# Shaping an antibody against a GIY-YIG domain

An isoleucine on a β-strand of the target meets both chains of the starting antibody, which reaches it through CDR-H3 and CDR-L1. The target is a bacterial GIY-YIG domain-containing protein, and the binder is an Fv. Every structure here is a computational prediction, and every outcome is calculated from the modelled interface rather than measured.

Target sequence: MFFTYILKSVKDNKLYIGYTSDLRKRLKEHNSGLVKSTRPRKPLILVYYEAYASKQDAVKREHNLKLQAKALSQLKNRIKSSLEA

Starting design: VH: QVQLVQSGAEVKKPGASVKVSCKASGYTSTYYYINWMRQAPGQGLEWMGWILLANGKTTYADKFQGRVTFTLDTSISTAYMELSRLRSDDTAVYYCARSRSQYGLGILDYWGQGTLVTVSS VL: DVVMTQSPLSLPVTLGQPASISCRSSQSLLNFQGLNSLHWYLQKPGQSPQLLIYLGSYRYSGVPDRFSGSGSGTDFTLKISRVEAEDVGVYYCMQSIQEPYTFGQGTKLEIK

Structure prediction before any mutation:
């Protein structure tokens, strides 16, 4: 399975959108400082993920969530409680 | 800015009940637990449970189950802890503290000033 | 319940010298997100506890950088690089991996 996921930084309260084939390993990498873009933003909390049988579908979803304001806005409305702190 | 202000000290006799208040100010979010702890004189900290501001759901530590009740008055942003059938070993300073309700992290970032409850005959 | 064990329980330190406090849990505090559910508090004389370090190693806002937390799983350490007079008080570790939340016994730091 292939995963599109969203993290929230406890430090800055902003989101990070990513893709991985191993969600548990990737979360450890983020919080261990092994991912350059999130290193200064630790700790990160998993707030949402989607699972796809196809790598291409997971990568496409990640792309759309990063670059299309409507896609991200619609998702935020569905998971409002998960995003609120 | 964020403050938790507790009610004043209480003196009670064994067998009575006490109700301690904890008023939150400086924010309006309901995405927090109010946690209750106590500290007997010269002793460490003991967690008693929490109440969720959003809906009043509670969890009590087993030791206090059946003697403690947490309630809310959301109109004045105040949580209450009532402890019944008081014994002399319930003499302690009682603290409220908040934690975020999302993600289950249990981080107690703001604490009330404490309320001394003395139980003596 | 998760048992939290601190050492030492009494810690006299010379002003300006380092201090180190150990906290050990009876089970792993690493949650399934890869975060350590372990927090450090300082209770200064006559005051409420205040948060110093959350999730094992992250300094809370306004906490001086002479305080650092480390460790993972069951073994955690709080270090003060150079002790100042204002650091006097009782230090507690607390786990939040499961309810009831539990505290260590406390470590009383004093200037000798």
């Amino acid at each position: 399975m292939f995963f599109t996921y969203i993290l929230k930084s406890v430090k800055d309260n902003k989101l990070y959108i990513g893709y991985t084939s191993d969600l548990r390993k990737r979360l450890k990498e983020h919080n261990s400082g092994l991912v350059k873009s999130t290193r200064p933003r630790k700790p990160l909390i998993l707030v949402y993920y989607e699972a796809y049988a196809s790598k291409q579908d997971a990568v496409k979803r990640e792309h759309n969530l990063k670059l299309q304001a409507k896609a991200l806005s619609q998702l935020k409305n569905r998971i409002k409680s998960s995003l609120e702190a | 800015q964020v403050q938790l202000v507790q009610s004043g000290a209480e003196v009670k006799k064994p067998g009575a009940s006490v109700k301690v208040s904890c008023k939150a100010s400086g924010y309006t979010s309901t995405y927090y637990y109010i946690n209750w702890m106590r500290q007997a004189p010269g002793q460490g900290l003991e967690w008693m449970g929490w109440i969720l501001l959003a809906n009043g759901k509670t969890t009590y530590a087993d030791k206090f189950q059946g003697r403690v009740t947490f309630t809310l008055d959301t109109s004045i942003s105040t949580a209450y802890m009532e402890l019944s059938r008081l014994r002399s070993d319930d003499t302690a300073v009682y603290y409220c503290a908040r934690s975020r309700s999302q993600y289950g992290l249990g981080i107690l970032d703001y604490w009330g000033q404490g309320t001394l409850v003395t139980v003596s005959s | 319940d998760v048992v939290m064990t601190q050492s030492p329980l009494s810690l006299p330190v010379t002003l300006g010298q380092p201090a180190s406090i150990s906290c050990r849990s009876s089970q792993s505090l690493l949650n399934f997100q890869g975060l350590n559910s372990l927090h450090w508090y300082l209770q200064k004389p006559g005051q409420s506890p205040q948060l110093l370090i959350y999730l094992g190693s992250y300094r809370y806002s306004g906490v001086p950088d002479r305080f650092s937390g480390s460790g993972s799983g069951t073994d955690f350490t709080l270090k003060i690089s150079r002790v100042e007079a204002e650091d006097v008080g009782v230090y507690y570790c607390m786990q939040s991996i499961q309810e009831p939340y539990t505290f260590g016994q406390g470590t009383k730091l004093e200037i000798k």

Numbering runs sequentially along each chain, without an antibody scheme, making that isoleucine target Ile45. Each trial modifies the parent sequence, meaning the best design so far.

## Trial 1

Heavy Tyr31Ala removes a CDR-H1 ring that rests against target Glu84. Predicted affinity is similar to that of the parent sequence, which is kept. Alanine only grazes target Glu84 and Ala85, while heavy Gln102 trades its hydrogen bond to the Glu84 backbone for contact with Ala85. The ring appears dispensable.

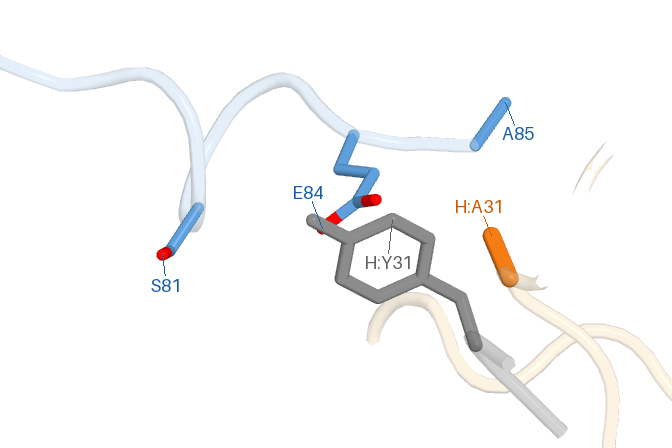
Heavy Tyr31Ala near target Ser81, Glu84 and Ala85, with the old side chain gray, the new one orange and target residues blue. Only one of the repeated predictions is pictured each time, with dashes for its possible hydrogen bonds; the description keeps to bonds found in a majority of the models.

## Trial 2

Heavy Leu105Lys puts a charge where CDR-H3 touches target Ile45. The substitution seems to leave modelled complex formation unaffected and is not adopted. Lysine finds no lasting partner, and neighbouring contacts shift. Because other binder residues also cover Ile45, this leucine may be redundant.

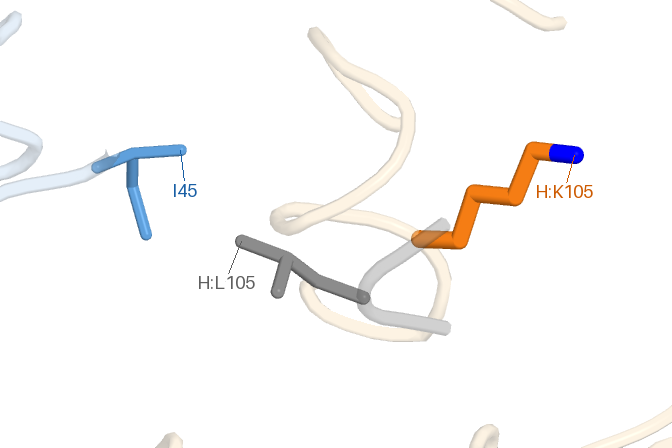
Heavy Leu105Lys beside target Ile45.

## Trial 3

Heavy Ser29Tyr/light Gln33Ala/light Tyr58Gln alters both chains. Heavy Ser29 brushes target Ala85, and light Tyr58 lies against target Lys42 and Pro43. Light Gln33 contacts target Ile45 and Leu46, hydrogen-bonding to the latter's backbone.

The variant is predicted to bind more loosely than the parent sequence and is dropped. It has no reliable bound arrangement from which to read contacts. Alanine cannot make glutamine's side-chain hydrogen bond, a plausible cost, but the other substitutions may share the blame.

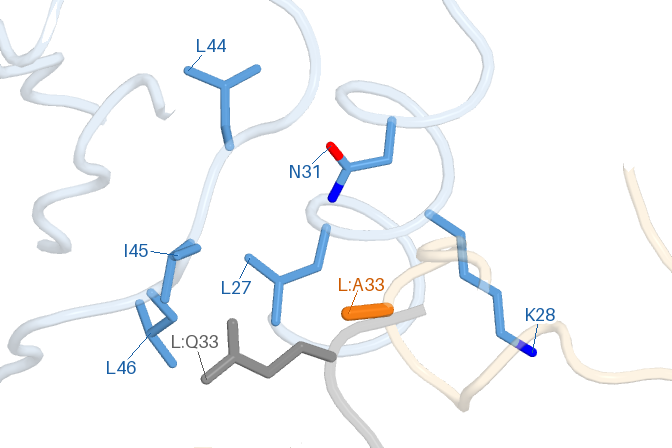
Light Gln33Ala near target Asn31, Ile45 and Leu46.

## Trial 4

Light Gly34Ser adds a small polar side chain where CDR-L1 skims target Asn31. Grafting it onto the parent sequence leaves the predicted grip unchanged, so glycine stays. Serine makes only glancing contact with target Lys28, probably too little to matter.

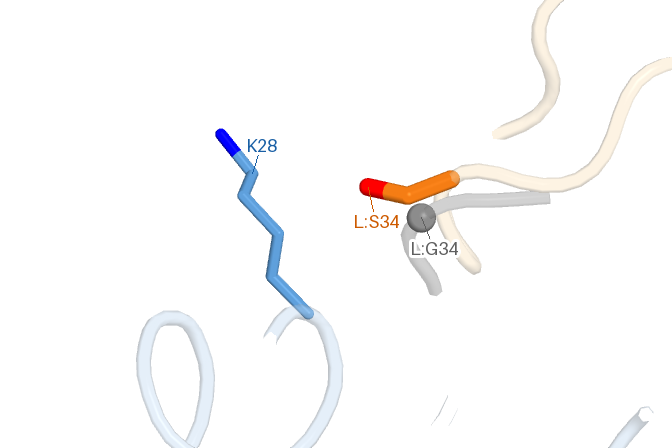
Light Gly34Ser beside target Lys28.

## Trial 5

Heavy Tyr33Leu/Gln102His/Tyr103Leu changes CDR-H1 and CDR-H3. Heavy Tyr33 has no stable target contact, while Gln102 hydrogen-bonds to the backbone of target Ser81 and Glu84. Heavy Tyr103 touches target Ile45 and Val47 and bonds to the Ser82 backbone.

Modelled in complex, the variant seems no different as a binder and is set aside. Histidine lies against target Ile45 and Ala85, heavy Leu103 touches Ile45, and heavy Leu33 stays clear. New packing may offset the lost hydrogen bonds.

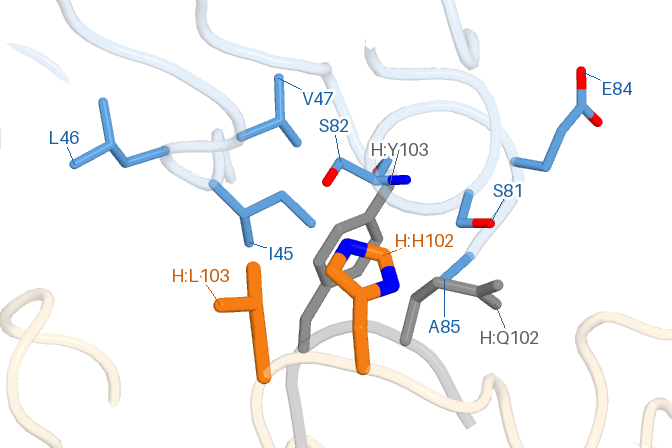
Heavy Gln102His/Tyr103Leu near target Ile45, Val47, Ser82 and Ala85.

## Trial 6

Heavy Arg100Asn shortens and neutralizes a CDR-H3 residue touching Ala85, the target's last residue. When it enters the parent sequence, predicted binding is essentially unchanged, and arginine is retained. Asparagine still reaches Ala85, suggesting that this contact does not require a positive charge.

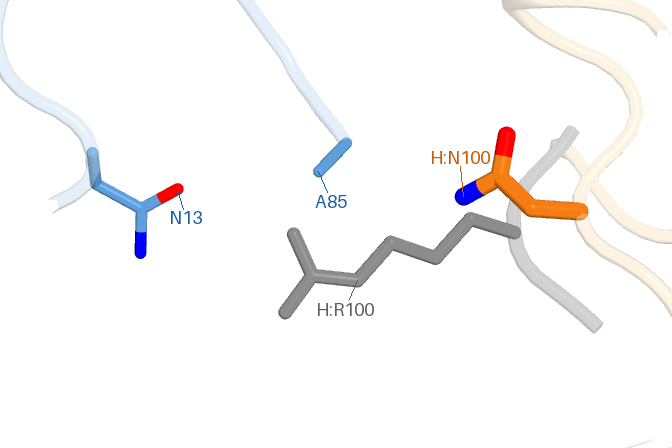
Heavy Arg100Asn with target Asn13 and Ala85.

## Trial 7

Heavy Tyr32Gln/light Leu35Phe replaces a tyrosine that grazes target Ala85 and a CDR-L1 leucine that meets target Asn31. Computed affinity is similar, and the parent sequence stands.

Phenylalanine spreads across target Asn31, Pro43, Leu44 and Ile45, while glutamine has no regular partner. Meanwhile, CDR-H3 loses interactions with target Val47, Glu84 and Ala85. Gains on one chain may cancel losses on the other.

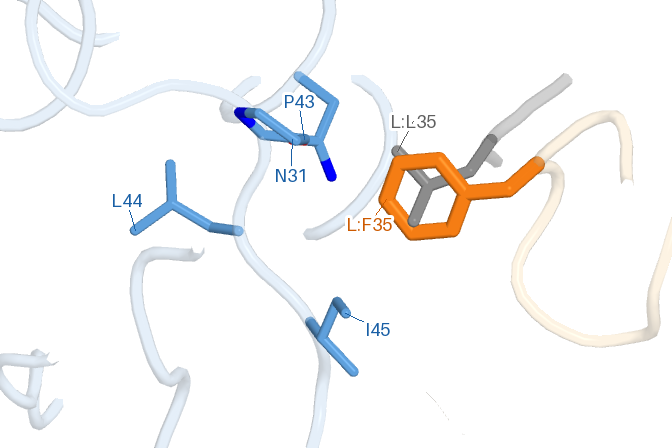
Light Leu35Phe with target Asn31, Pro43, Leu44 and Ile45.

## Trial 8

Heavy Tyr31Asn/light Gln33Trp/light Tyr58Trp changes residues that touch, respectively, target Glu84, the Ile45–Leu46 strand and the Lys42–Pro43 loop. Relative to the parent sequence, the combination is predicted to strongly disfavor complex formation, and it is discarded.

The bound position is too uncertain to interpret. Tryptophan may be too bulky to replace glutamine against the strand, although its effect is not isolated.

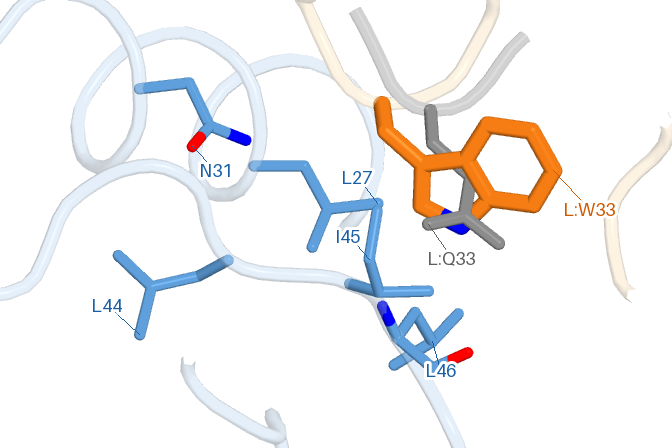
Light Gln33Trp near target Leu27, Asn31, Ile45 and Leu46.

## Trial 9

Light Gln33Asn removes one methylene from the side chain that contacts target Ile45 and Leu46 and bonds to the Leu46 backbone. The variant is predicted to bind more tightly and becomes the parent sequence.

Asparagine keeps the Ile45 contact and the Leu46 bond, and its own backbone now bonds to target Asn31. Neighbouring light Phe32 gains contact with target Arg24 and Leu27. Heavy Gln102 reaches target Ile45 as heavy Tyr103 leaves it, and their bonds to target Glu84 and Ser82 lapse. The shorter amide plausibly draws CDR-L1 closer to the target helix while preserving its hold on the strand.

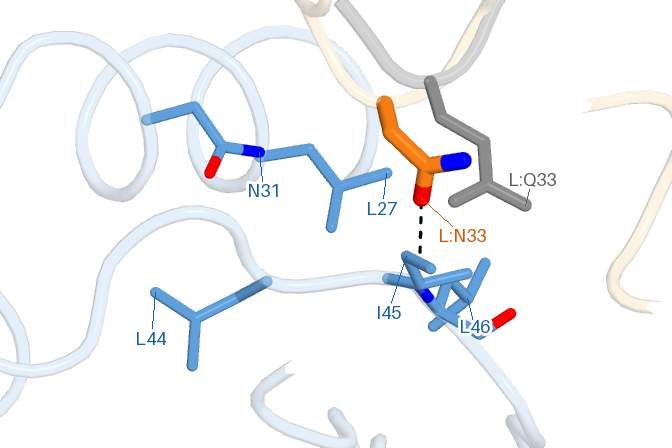
Light Gln33Asn near target Leu27, Asn31, Ile45 and Leu46.

## Trial 10

Heavy Gln102Leu/light Asn33Val makes two amide positions hydrophobic. The glutamine touches target Ile45 and Ala85, while the asparagine touches Ile45 and bonds to target Asn31 and Leu46. Grafting the pair onto the parent sequence greatly loosens its predicted grip, so neither is kept.

No dependable complex emerges. Neither new side chain can hydrogen-bond, which might leave target backbone groups unsatisfied, but their separate costs are unknown.

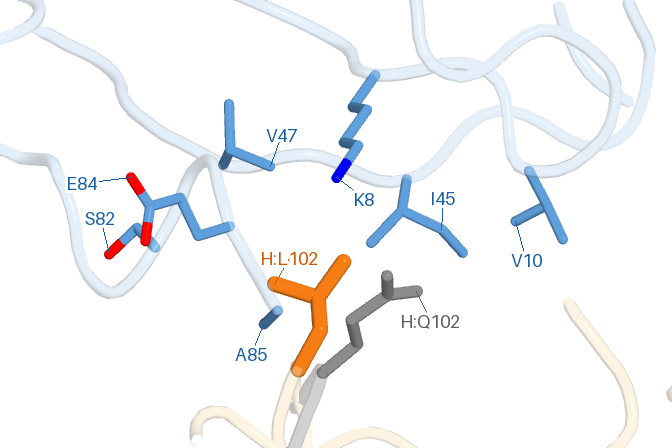
Heavy Gln102Leu near target Ile45, Val47, Glu84 and Ala85.

## Trial 11

Heavy Ser101Gly/light Phe32Pro/light Asn33Gln alters CDR-H3 and CDR-L1. Serine skims target Glu84 and Ala85, phenylalanine covers target Leu23, Arg24, Leu27 and Leu46, and asparagine links target Asn31 with the strand. The modelled variant seems to bind about as well as the parent sequence and does not replace it.

Glycine remains marginal, proline loses the ring's contacts, and glutamine keeps the Leu46 bond without the Asn31 bond. Light Tyr54 and Leu55 gain contact with target Val10, and Tyr54 also with target Pro43. This may compensate, so the advantage of light Asn33 could depend on its neighbours.

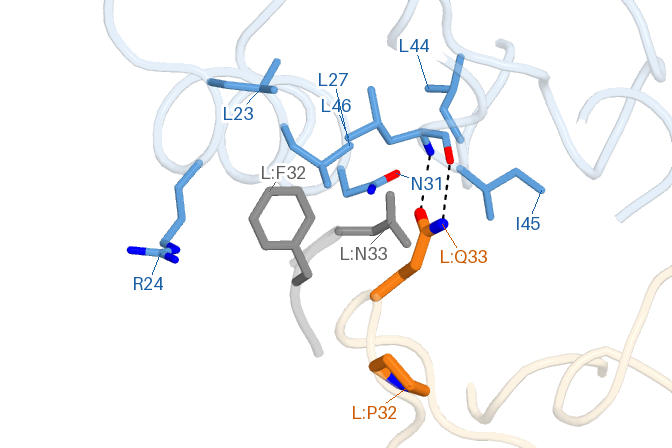
Light Phe32Pro/Asn33Gln with target Leu23, Arg24, Leu27 and Leu46.

## Trial 12

Heavy Thr30Lys/Tyr33Leu changes CDR-H1 residues that have no persistent target contact. With both introduced, predicted binding improves, and the variant becomes the parent sequence.

Neither new residue engages the target. However, heavy Arg100 gains a hydrogen bond to the backbone of target Ala85, and heavy Gln102 leaves target Ile45 to bond with the backbone at Ser81 and Glu84. An indirect repositioning of CDR-H3 is plausible, though neither substitution can be credited alone.

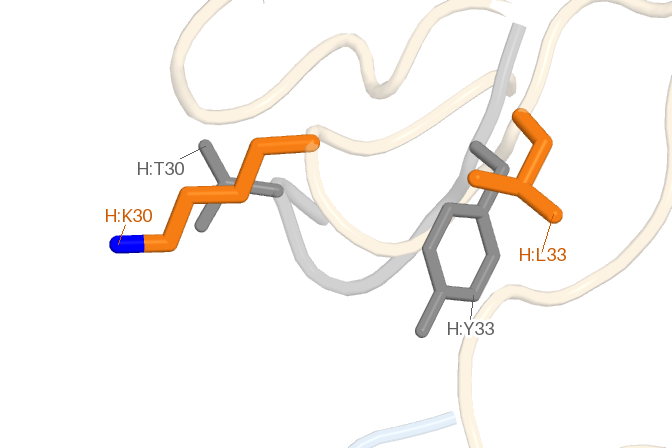
Heavy Thr30Lys/Tyr33Leu, with no target residue near enough to draw.

## Trial 13

Light Ser96Ala removes a hydroxyl from a CDR-L3 position with no regular target partner. Predicted affinity is similar, and the parent sequence is retained. Alanine also stays out of contact. Heavy Arg100 loses a bond to the backbone of target Glu84, apparently at little cost.

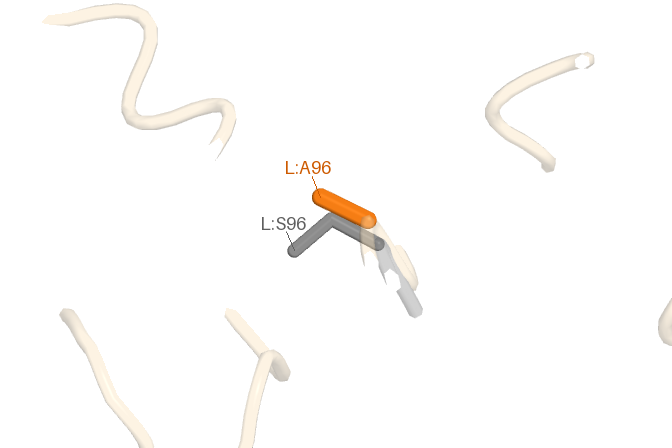
Light Ser96Ala, with no target residue near enough to draw.

## Trial 14

Heavy Tyr103Gln/heavy Leu108Phe/light Asn33Gln changes both loops around target Ile45. In this parent sequence, the tyrosine touches target Ile45, Val47 and Ser82 and bonds to the Ser82 backbone. The leucine has no stable contact, and the asparagine bonds to target Asn31 and Leu46. The combination seems to disfavor modelled complex formation and is dropped.

Neither new heavy residue engages the target. Light Gln33 keeps both bonds, but light Phe32 loses target Arg24, and heavy Gln102 loses its bonds to target Ser81 and Glu84. Disturbance of either loop could explain the decline.

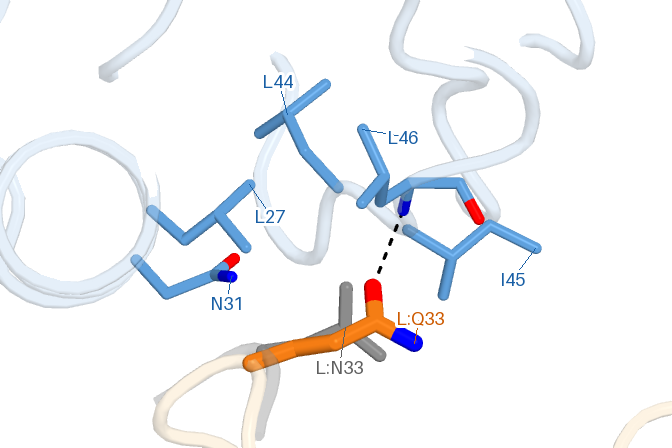
Light Asn33Gln near target Leu27, Asn31, Ile45 and Leu46.

## Trial 15

Light Asn33Gln/Tyr54Ile lengthens the amide at the target strand and replaces a framework tyrosine that brushes target Val10 and Pro43. Binding is predicted to be looser, so the parent sequence stays.

Glutamine preserves the bonds to target Asn31 and Leu46, but isoleucine makes no lasting contact. Light Phe32 loses target Arg24, and light Leu35 loses target Pro43. The longer amide may disturb nearby packing even with its bonds intact, though removing the tyrosine could also matter.

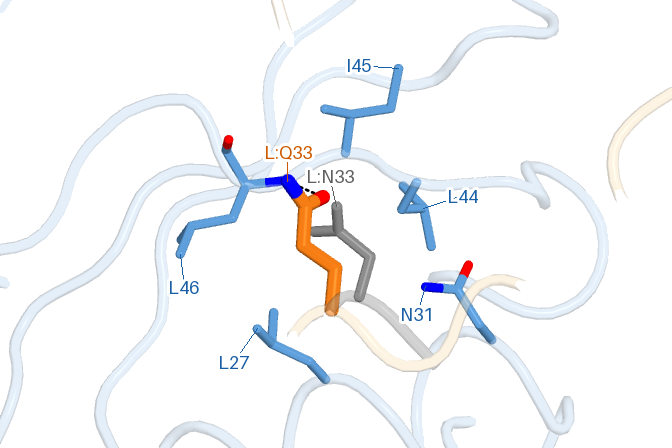
Light Asn33Gln with target Leu27, Asn31, Leu44, Ile45 and Leu46.

## Trial 16

Heavy Gln102His/heavy Tyr103Pro/light Tyr60Phe alters CDR-H3 and CDR-L2. Heavy Gln102 bonds to the backbone of target Ser81 and Glu84, heavy Tyr103 spans target Ile45, Val47 and Ser82, and light Tyr60 has no regular partner. Modelled in complex, the variant seems a stronger binder and becomes the parent sequence.

Histidine touches target Ile45 and Ala85 and hydrogen-bonds to the Leu46 backbone, while proline and phenylalanine make no stable contact. The same histidine lacks this bond in trial 5, beside leucine and in a different background. Proline may restrain the loop and orient the imidazole, but the substitutions are not tested separately.

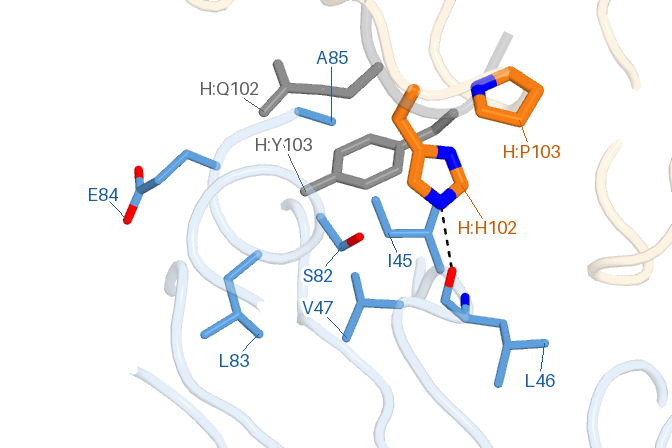
Heavy Gln102His/Tyr103Pro near target Ile45, Leu46, Val47 and Ala85.

## Trial 17

Heavy His102Phe/Pro103Gly replaces the histidine bonded to target Leu46 and the noncontacting proline beside it. When the pair is introduced, predicted binding weakens, and the parent sequence is kept.

Phenylalanine touches target Lys8, Ile45 and Ala85, but its ring cannot supply the hydrogen bond. Glycine just grazes Ile45. Heavy Arg100 gains a bond to target Asn13, while light Phe32 loses target Leu23. The missing Leu46 bond, a floppier loop or both may be responsible.

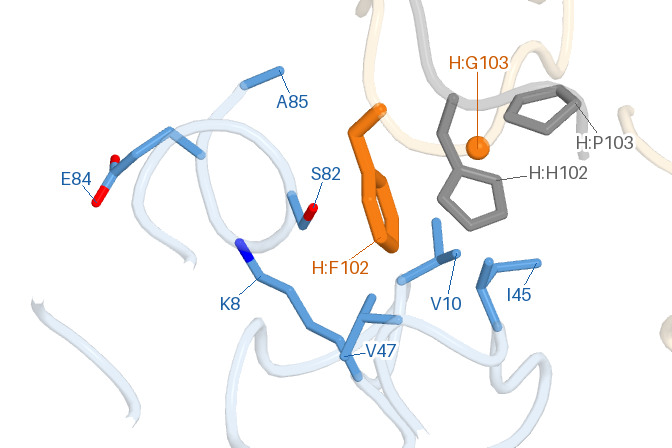
Heavy His102Phe/Pro103Gly near target Lys8, Ile45 and Ala85.

## Trial 18

Heavy Arg100Tyr/light Leu55Tyr puts an aromatic ring on each chain. The arginine touches target Ala85 and bonds to the backbone of Glu84 and Ala85, while sitting near the like charge of target Lys8. The leucine rests on target Pro43. Predicted affinity is lower than that of the parent sequence, and the pair is rejected.

The tyrosines preserve contact with Ala85 and Pro43, but arginine's hydrogen bonds vanish, and light Phe32 loses target Leu23. In this background those bonds may outweigh any relief of charge repulsion, although the bulkier light residue could contribute too.

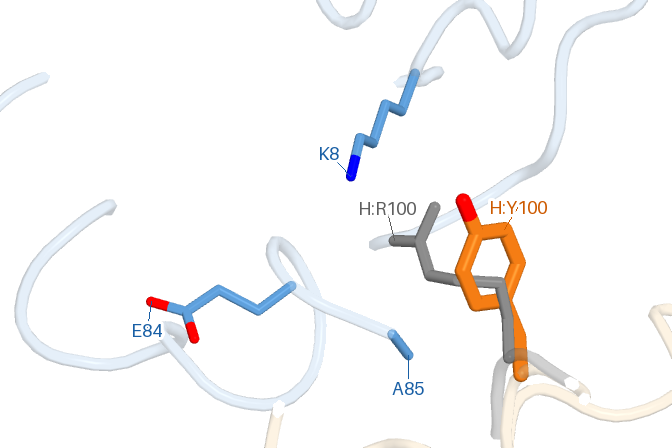
Heavy Arg100Tyr with target Lys8, Glu84 and Ala85.

## The resulting design

The best design comes from trial 16 and carries heavy Thr30Lys/Tyr33Leu/Gln102His/Tyr103Pro with light Gln33Asn/Tyr60Phe. It is predicted to bind far better than the starting design, through a confidently modelled interface.

Final design: VH: QVQLVQSGAEVKKPGASVKVSCKASGYTSKYYLINWMRQAPGQGLEWMGWILLANGKTTYADKFQGRVTFTLDTSISTAYMELSRLRSDDTAVYYCARSRSHPGLGILDYWGQGTLVTVSS VL: DVVMTQSPLSLPVTLGQPASISCRSSQSLLNFNGLNSLHWYLQKPGQSPQLLIYLGSYRFSGVPDRFSGSGSGTDFTLKISRVEAEDVGVYYCMQSIQEPYTFGQGTKLEIK

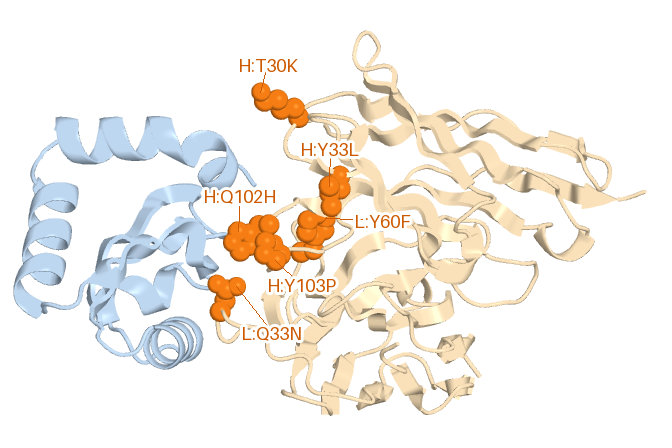
The whole final complex, with the target pale blue, the binder pale orange and side chains that differ from the start as orange spheres.

## What this target wants

The predictions favor side chains that lie against target Ile45 while hydrogen-bonding to the Leu46 backbone: a short amide at light 33 and histidine at heavy 102, the latter accompanied by heavy Pro103. The heavy Lys30/Leu33 pair is also favored, apparently indirectly.

Around this centre, the favored design uses aromatic and aliphatic packing. Light Phe32 covers the target helix at Leu23, Arg24 and Leu27, and light Leu35, Leu55 and Tyr58 surround target Pro43. Heavy Arg100 supplies hydrogen-bond donors to the target's terminal backbone. Heavy Tyr31 and Leu105 also make contact, but each tolerates the substitution tried.

The predictions disfavor combinations that put alanine, valine or tryptophan at light 33, leucine or phenylalanine at heavy 102, or tyrosine at heavy 100. None of these is tested alone, but together they argue against trading hydrogen bonds to this target's backbone for hydrophobic contact.